# Tuning a minibinder against a DUF4873 protein

The target is a DUF4873 domain-containing protein from Streptomonospora litoralis, possibly a single domain of it.

Target sequence: MSGMGDGEEEYRGPATLVAGGVEASVEAHLAGHFDPLVGAYRWVGRVSPDPAADAAYAAGDTAVVLRTPEGHEGEGRLAEANVWGGYRVVGTGTPPFAVPHVVPGED

Starting 72-residue minibinder: SNAYDERILERFIRLFEKRPINNGLRFIRRLRKKGYSSREILEILKYEREEYDDIPPDMARELDEIFDLFDQ

Computed backbone of the complex, before any changes:
Amino acid sequence: MSGMGDGEEEYRGPATLVAGGVEASVEAHLAGHFDPLVGAYRWVGRVSPDPAADAAYAAGDTAVVLRTPEGHEGEGRLAEANVWGGYRVVGTGTPPFAVPHVVPGED
Amino acid sequence: SNAYDERILERFIRLFEKRPINNGLRFIRRLRKKGYSSREILEILKYEREEYDDIPPDMARELDEIFDLFDQ
Repeated sequence: MSGMGDGEEEYRGPATLVAGGVEASVEAHLAGHFDPLVGAYRWVGRVSPDPAADAAYAAGDTAVVLRTPEGHEGEGRLAEANVWGGYRVVGTGTPPFAVPHVVPGED
Repeated sequence: SNAYDERILERFIRLFEKRPINNGLRFIRRLRKKGYSSREILEILKYEREEYDDIPPDMARELDEIFDLFDQ
């Protein structure tokens, strides 16, 4: 366990994917961090295979929303699926999961 | 290419057709066009499986059954 800090944020578990206007239940593995070069939070991950994501991606309709059971929502974009059909999702801004640390001065 | 390896690869193809997983089918088709043997494709699929753990439980069982044959 070399080089890893406590500040990494991630989520593993169930999620709702909204793709092409269709809600789908998926499993998600997401992670994120604040990107100082962009000046915004950035998150990435993968969702389990689902026909809704396939249909949306094939249509070029790659904008998605991920929602997790705690009620967090994040806007993202589908990237190409892996060999197993799981789509990569990337987003900038509010992540679809809780950030473990409270940032001072956020009102 | 080994006939046993080809039978195992056909099980992946049938799985990808059944669910369906079109990206998996395109992946295998692309490698076959590039001249990869069935064994080489199976080794790549095994690597991809070991590097990815967000597979739904029912799909993981189906894949593990096929990989058990490859590990024999």

The site includes the target's loop residues Val83 and Trp84, their strand neighbours Ala81 and Asn82, and a patch around His29, Arg46, Ser48 and Pro49. Largely hydrophobic binder side chains gather around Trp84, while a binder loop reaches the patch.

All structures and binding effects here are computed, not measured. Each mutant is made from, and compared with, the incumbent, the best design so far. Replacements are always in the binder.

## Mutant 1

Does Leu45 to Tyr make binding stronger or weaker?

Prediction: Weaker. Leu45, in helix 3, packs against the target's Val83 and Trp84. The mutant has no reliable pose, but tyrosine may be too bulky here.

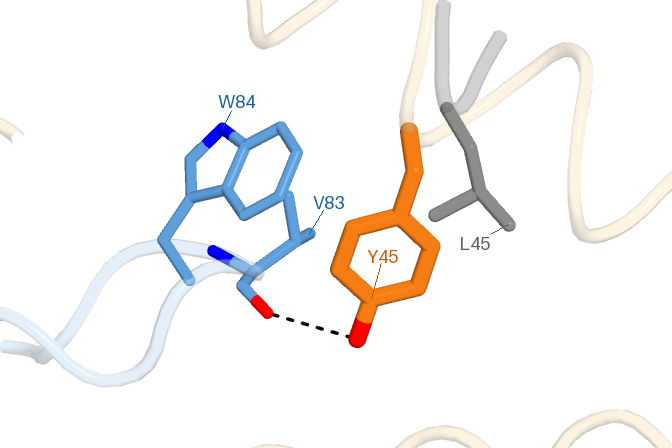
Leu45 to Tyr beside Val83 and Trp84, with the old side chain gray, the new one orange and target residues blue. Throughout, dashed lines are the polar contacts of just the one model drawn; a bond that most other predictions lack is treated as absent in the text.

## Mutant 2

With Ile21 to Lys and Glu48 to Gln, would you call the binder stronger or weaker?

Prediction: Weaker. Loop residue Ile21 touches the target's Trp84, and Glu48, in helix 3, touches both Val83 and Trp84. No convincing pose emerges. Lysine's charge may suit this greasy spot poorly, though either replacement could be responsible.

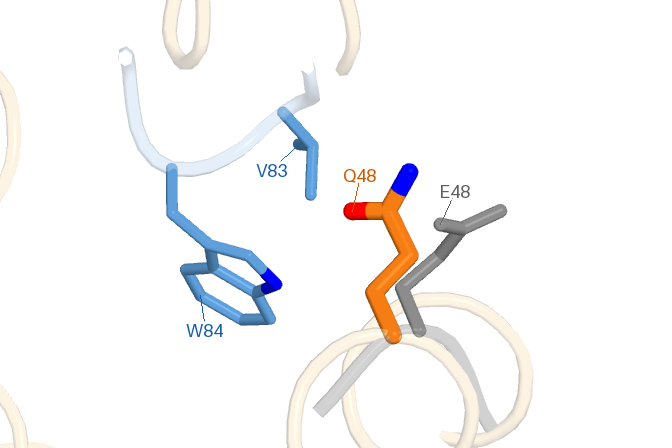
Glu48 to Gln, overlaid on the earlier pose, with target Val83 and Trp84.

## Mutant 3

How does binding shift, if at all, with Leu45 to Val?

Prediction: Downward. The pose is uncertain, but valine may be too short to reach the target's Val83 and Trp84. With both larger and smaller residues losing, leucine's size seems to matter.

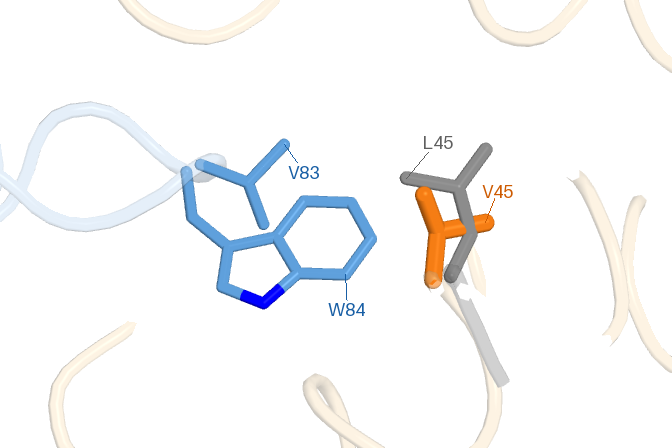
Leu45 to Val, overlaid on the earlier pose, with target Val83 and Trp84.

## Mutant 4

Would you expect Phe12 to Trp to destabilise the complex?

Prediction: Yes, probably. Phe12, in helix 1, rests against the target's Trp84. The mutant cannot be placed confidently; its larger ring may crowd the pocket.

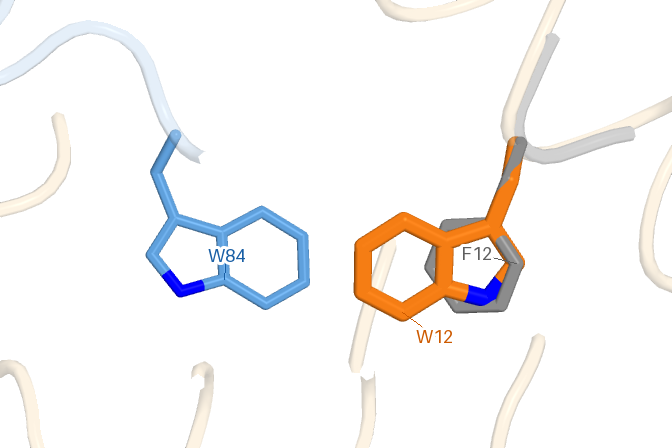
Phe12 to Trp, overlaid on the earlier pose, with target Trp84.

## Mutant 5

Should we expect Phe27 to Gln to boost binding?

Prediction: No, expect a decline. Phe27, in helix 2, covers the target's Val83. Polar glutamine is presumably a poorer partner for valine, though there is no dependable pose to inspect.

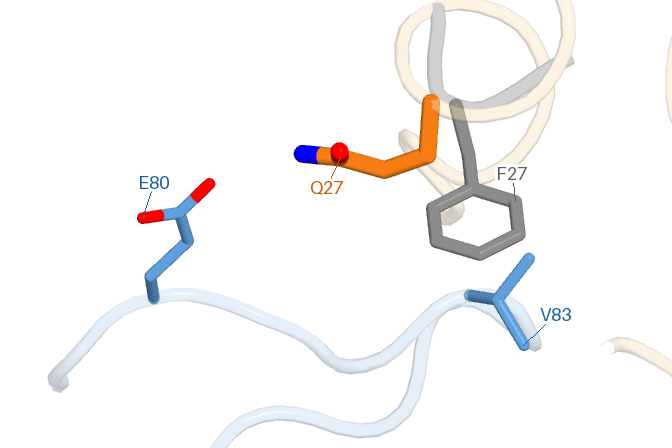
Phe27 to Gln, overlaid on the earlier pose, with target Glu80 and Val83.

## Mutant 6

Would Phe27 to Leu with Arg49 to His cost the binder its grip?

Prediction: Yes, its grip loosens. Leucine offers the target's Val83 less surface than phenylalanine, and histidine shortens a helix 3 side chain lying against Trp84. The pose is unresolved, and the two effects cannot be separated.

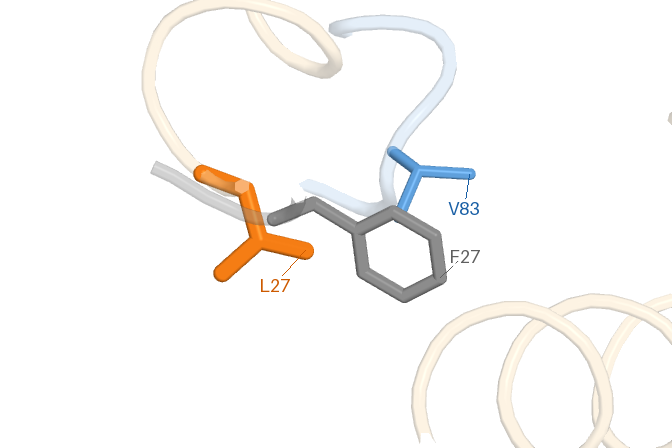
Phe27 to Leu beside target Val83.

## Mutant 7

Stronger or weaker: which describes binding with Ile21 to Trp?

Prediction: Weaker. Isoleucine's contact with the target's Trp84 gives way to an uncertain pose. This loop position may need a compact hydrophobic residue.

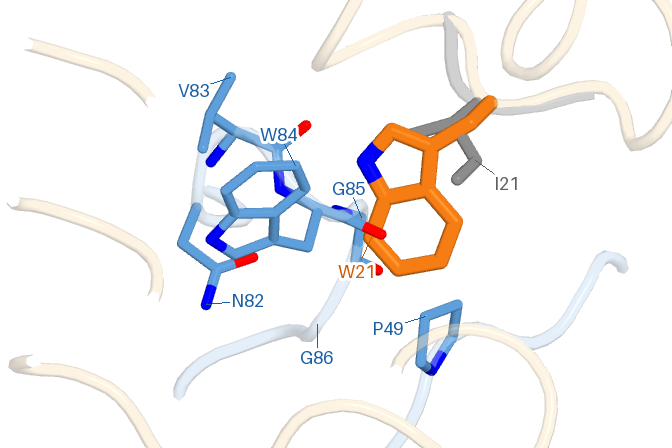
Ile21 to Trp, overlaid on the earlier pose, with target Pro49 and Asn82 through Gly86.

## Mutant 8

If we change Asp54 to Pro, is the result a stronger or weaker binder?

Prediction: Stronger. Loop residue Asp54 forms a salt bridge with the target's Arg12 and touches His29. Proline instead lies across the target's Glu27, His29, Arg46, Val47 and Ser48. The binder's Asp53 also loses its Arg12 bridge, and Tyr52 leaves Arg46 and Asn82. Broader packing, perhaps with a stiffer loop, appears to outweigh those losses. This mutant becomes the incumbent.

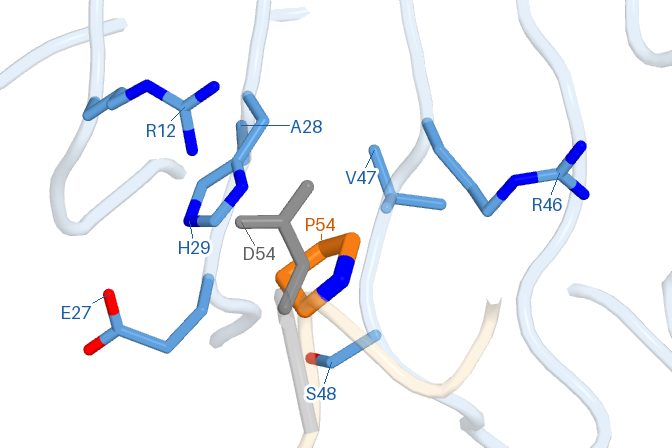
Asp54 to Pro with target residues including Arg12, Glu27, His29, Arg46, Val47 and Ser48.

## Mutant 9

Which way, if any, does Phe27 to Tyr move binding?

Prediction: Downward. Unlike phenylalanine, tyrosine makes no lasting contact with the target's Val83. The binder's Asn23 loses its hydrogen bond to Ala81, and Glu48 loses its Val83 packing and a backbone hydrogen bond to Trp84. All the variants tried suggest a preference for a large, wholly nonpolar side chain.

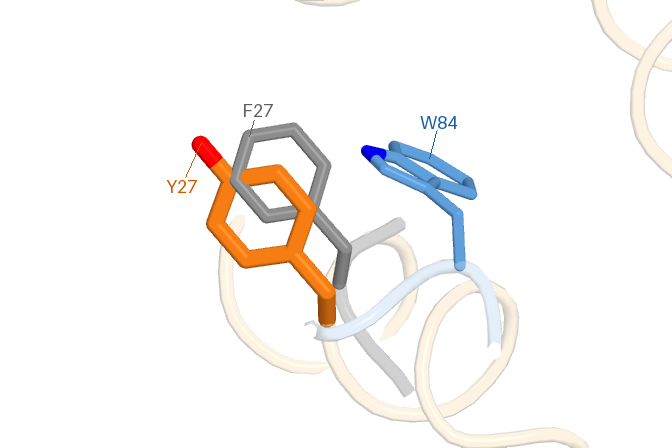
Phe27 to Tyr near target Trp84, with the old binder overlaid on the new pose.

## Mutant 10

Is Arg49 to Gln likely to destabilise the complex?

Prediction: Yes, severely. Arg49 only grazes the target's Trp84 in the incumbent, yet the mutant has no reliable pose. So light a contact does not explain the drop.

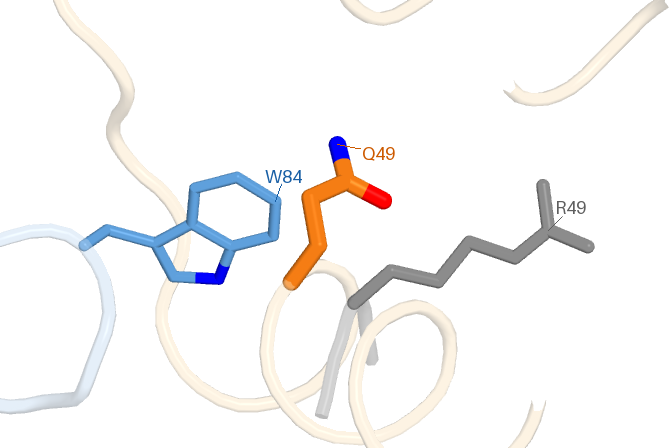
Arg49 to Gln beside target Trp84.

## Mutant 11

Should Glu43 to Asn boost binding?

Prediction: Yes, a boost is likely. The replacement removes a negative charge from helix 3, but neither residue steadily touches the target, so contacts leave the gain unexplained. Asn43 joins Pro54 in the incumbent.

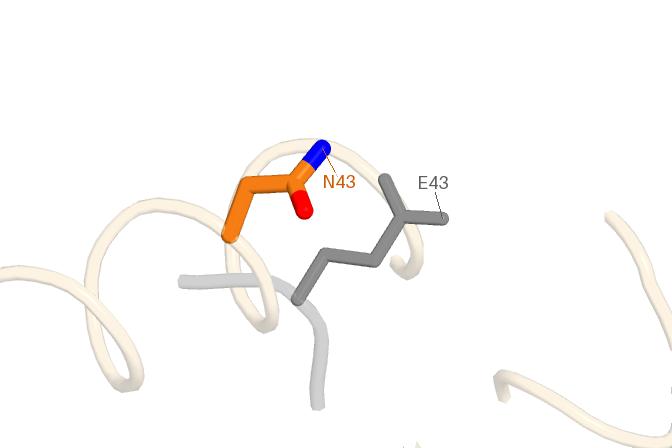
Glu43 to Asn, with no target residue close enough to draw.

## Mutant 12

Would a Tyr36 to Lys mutant lose its hold on the target?

Prediction: Yes, its hold loosens greatly. Loop residue Tyr36 has no persistent target contact, and the mutant yields no trustworthy pose. The ring may support the binder's own fold.

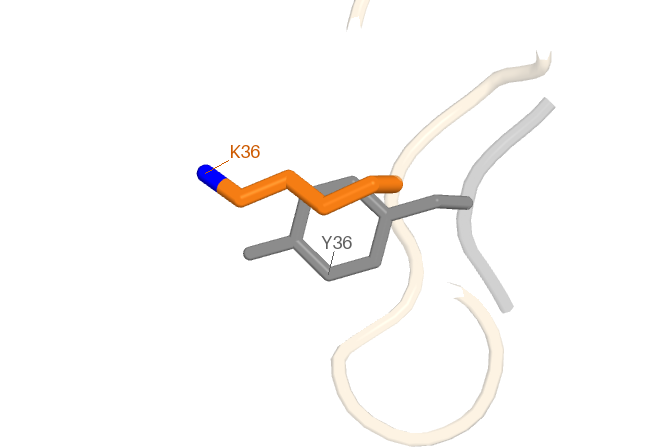
Tyr36 to Lys, with no target residue nearby.

## Mutant 13

Is binding stronger or weaker with Glu51 to Ser and Ile55 to Pro?

Prediction: Much weaker. Glu51, in helix 3, has a backbone hydrogen bond to the target's Asn82, while serine makes no stable contact. Loop position 55 switches from the target's Pro49 to Trp84. Consecutive prolines might overconstrain the loop, but neither replacement is tested alone.

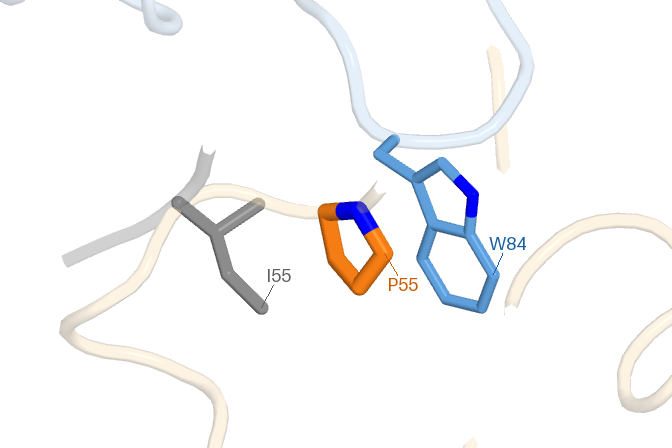
Ile55 to Pro with target Trp84, the old binder overlaid on the new pose.

## Mutant 14

Would you call a binder carrying Glu51 to Ile and Met59 to Glu stronger or weaker?

Prediction: Far weaker, with no credible pose. Besides altering the residue bonded to the target's Asn82, this mutant puts a charge where Met59, in helix 4, packs against Trp84. Burying that charge is a plausible but unisolated cause.

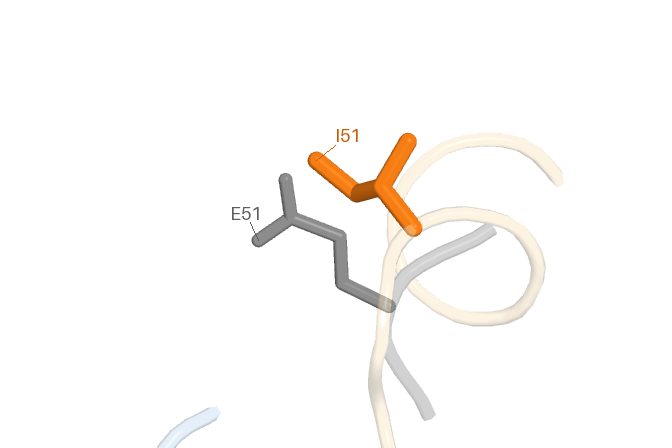
Glu51 to Ile, overlaid on the earlier pose, with no target residue nearby.

## Mutant 15

How does binding respond to Asn23 to Thr with Gly24 to Tyr?

Prediction: It falls sharply. In helix 2, Asn23 hydrogen-bonds to the target's backbone at Ala81 and Asn82, and Gly24 pairs backbone to backbone with Val83. The mutant's pose is unclear. Threonine may lack the reach, tyrosine may block the close approach, or both.

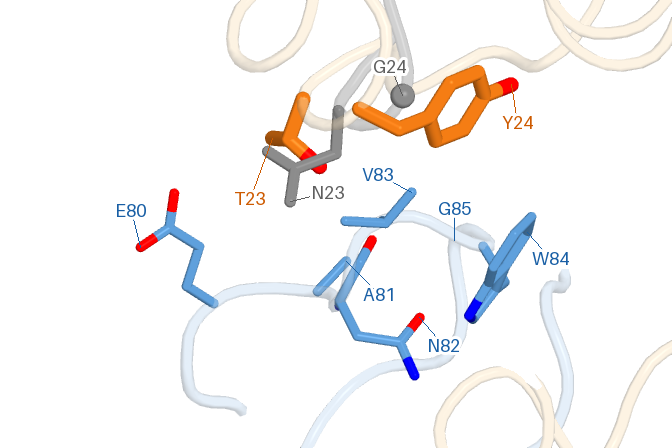
Asn23 to Thr and Gly24 to Tyr, overlaid on the earlier pose, with target Glu80 through Gly85.

## Mutant 16

Would you expect Tyr52 to His to destabilise the complex?

Prediction: Yes, greatly. This loop position trades packing on the target's Trp84 for a backbone hydrogen bond to His29. The binder's Arg49 gains Trp84 contact, and Asp53 leaves His29 and bonds to Asn82. These mixed changes do not clearly explain so large a loss.

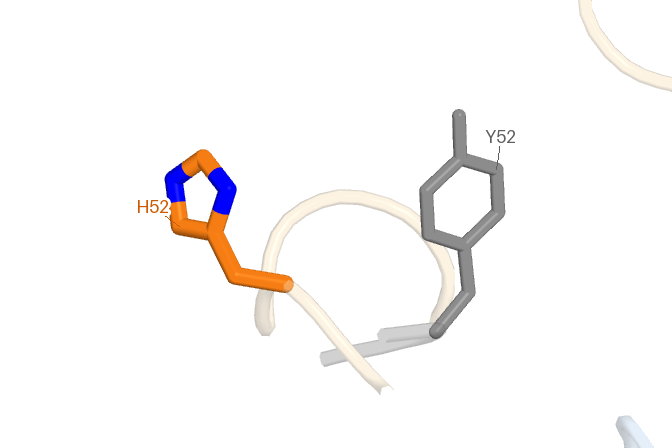
Tyr52 to His, the old binder overlaid on the new pose, with no target residue nearby.

## Mutant 17

Can we expect a boost from Phe67 to Val?

Prediction: No, expect a steep decline. Phe67, in helix 4, reaches the target's Trp84, while valine does not, and the binder's Met59 loses that contact too. The large ring probably helps shape the pocket.

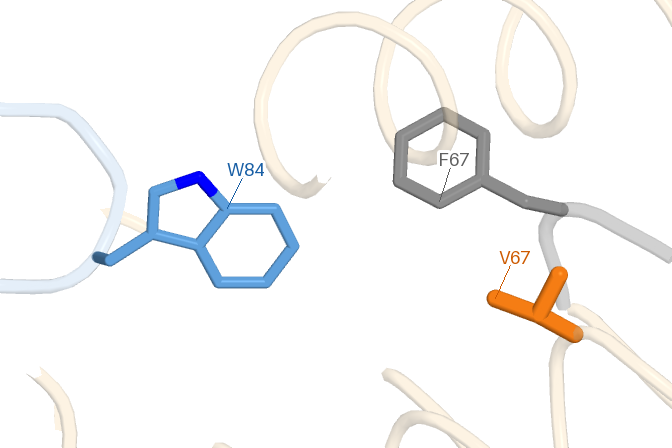
Phe67 to Val near target Trp84.

## Mutant 18

Would Tyr47 to Glu with Glu51 to His loosen the binder's grip?

Prediction: No, it tightens. Neither new helix 3 residue steadily touches the target, nor does the original Tyr47. Position 51 gives up its Asn82 bond, so that bond looks dispensable. The binder's Asp53 gains packing and a salt bridge with the target's Arg46, and Arg49 settles against Trp84. Meanwhile Asn23 stops packing on Ala81, Tyr52 leaves Trp84, and Glu48 loses its backbone bond to Trp84. The new bridge may drive the gain, but neither replacement earns sole credit. Both enter the incumbent.

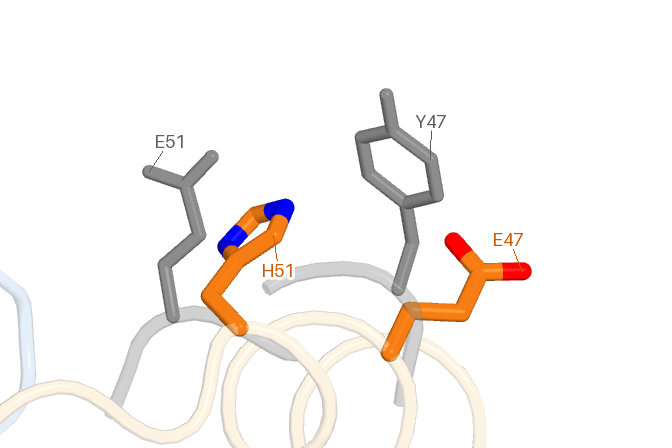
Tyr47 to Glu and Glu51 to His, with no target residue close enough to draw.

## What this target wants

The best design overall is mutant 18, carrying Glu43 to Asn, Tyr47 to Glu, Glu51 to His and Asp54 to Pro. It is predicted to bind far better than the start, with a confidently modelled interface.

Final sequence: SNAYDERILERFIRLFEKRPINNGLRFIRRLRKKGYSSREILNILKEEREHYDPIPPDMARELDEIFDLFDQ

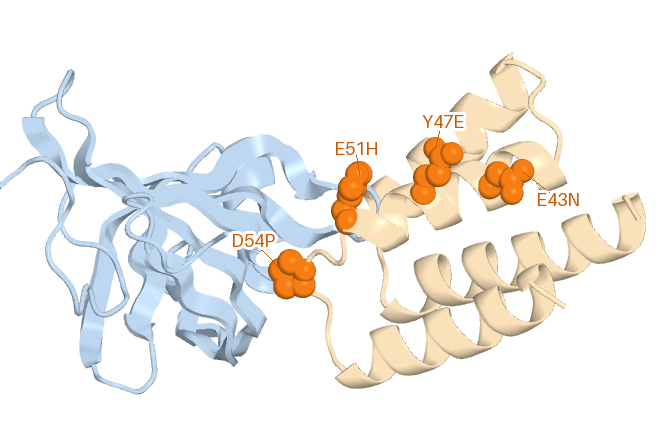
The final complex, target pale blue and binder pale orange, with side chains that differ from the start as orange spheres.

The predictions favor enclosing the target's Trp84 with the binder's hydrophobic Phe16, Ile21, Leu45, Ile55, Met59 and Leu63, flanked by the long side chains of Glu48 and Arg49. The binder's Phe27 covers Val83, while Asn23 and tiny Gly24 hydrogen-bond to the target's backbone. In the binder's loop, they favor proline at 54 against the His29 and Arg46 patch, beside an acidic Asp53 that engages Arg46 and Asn82.

They disfavor resizing the pocket's residues or making them more polar. They also favor keeping the binder's Phe12, Tyr36, Tyr52 and Phe67, even though none steadily touches the target in the final model.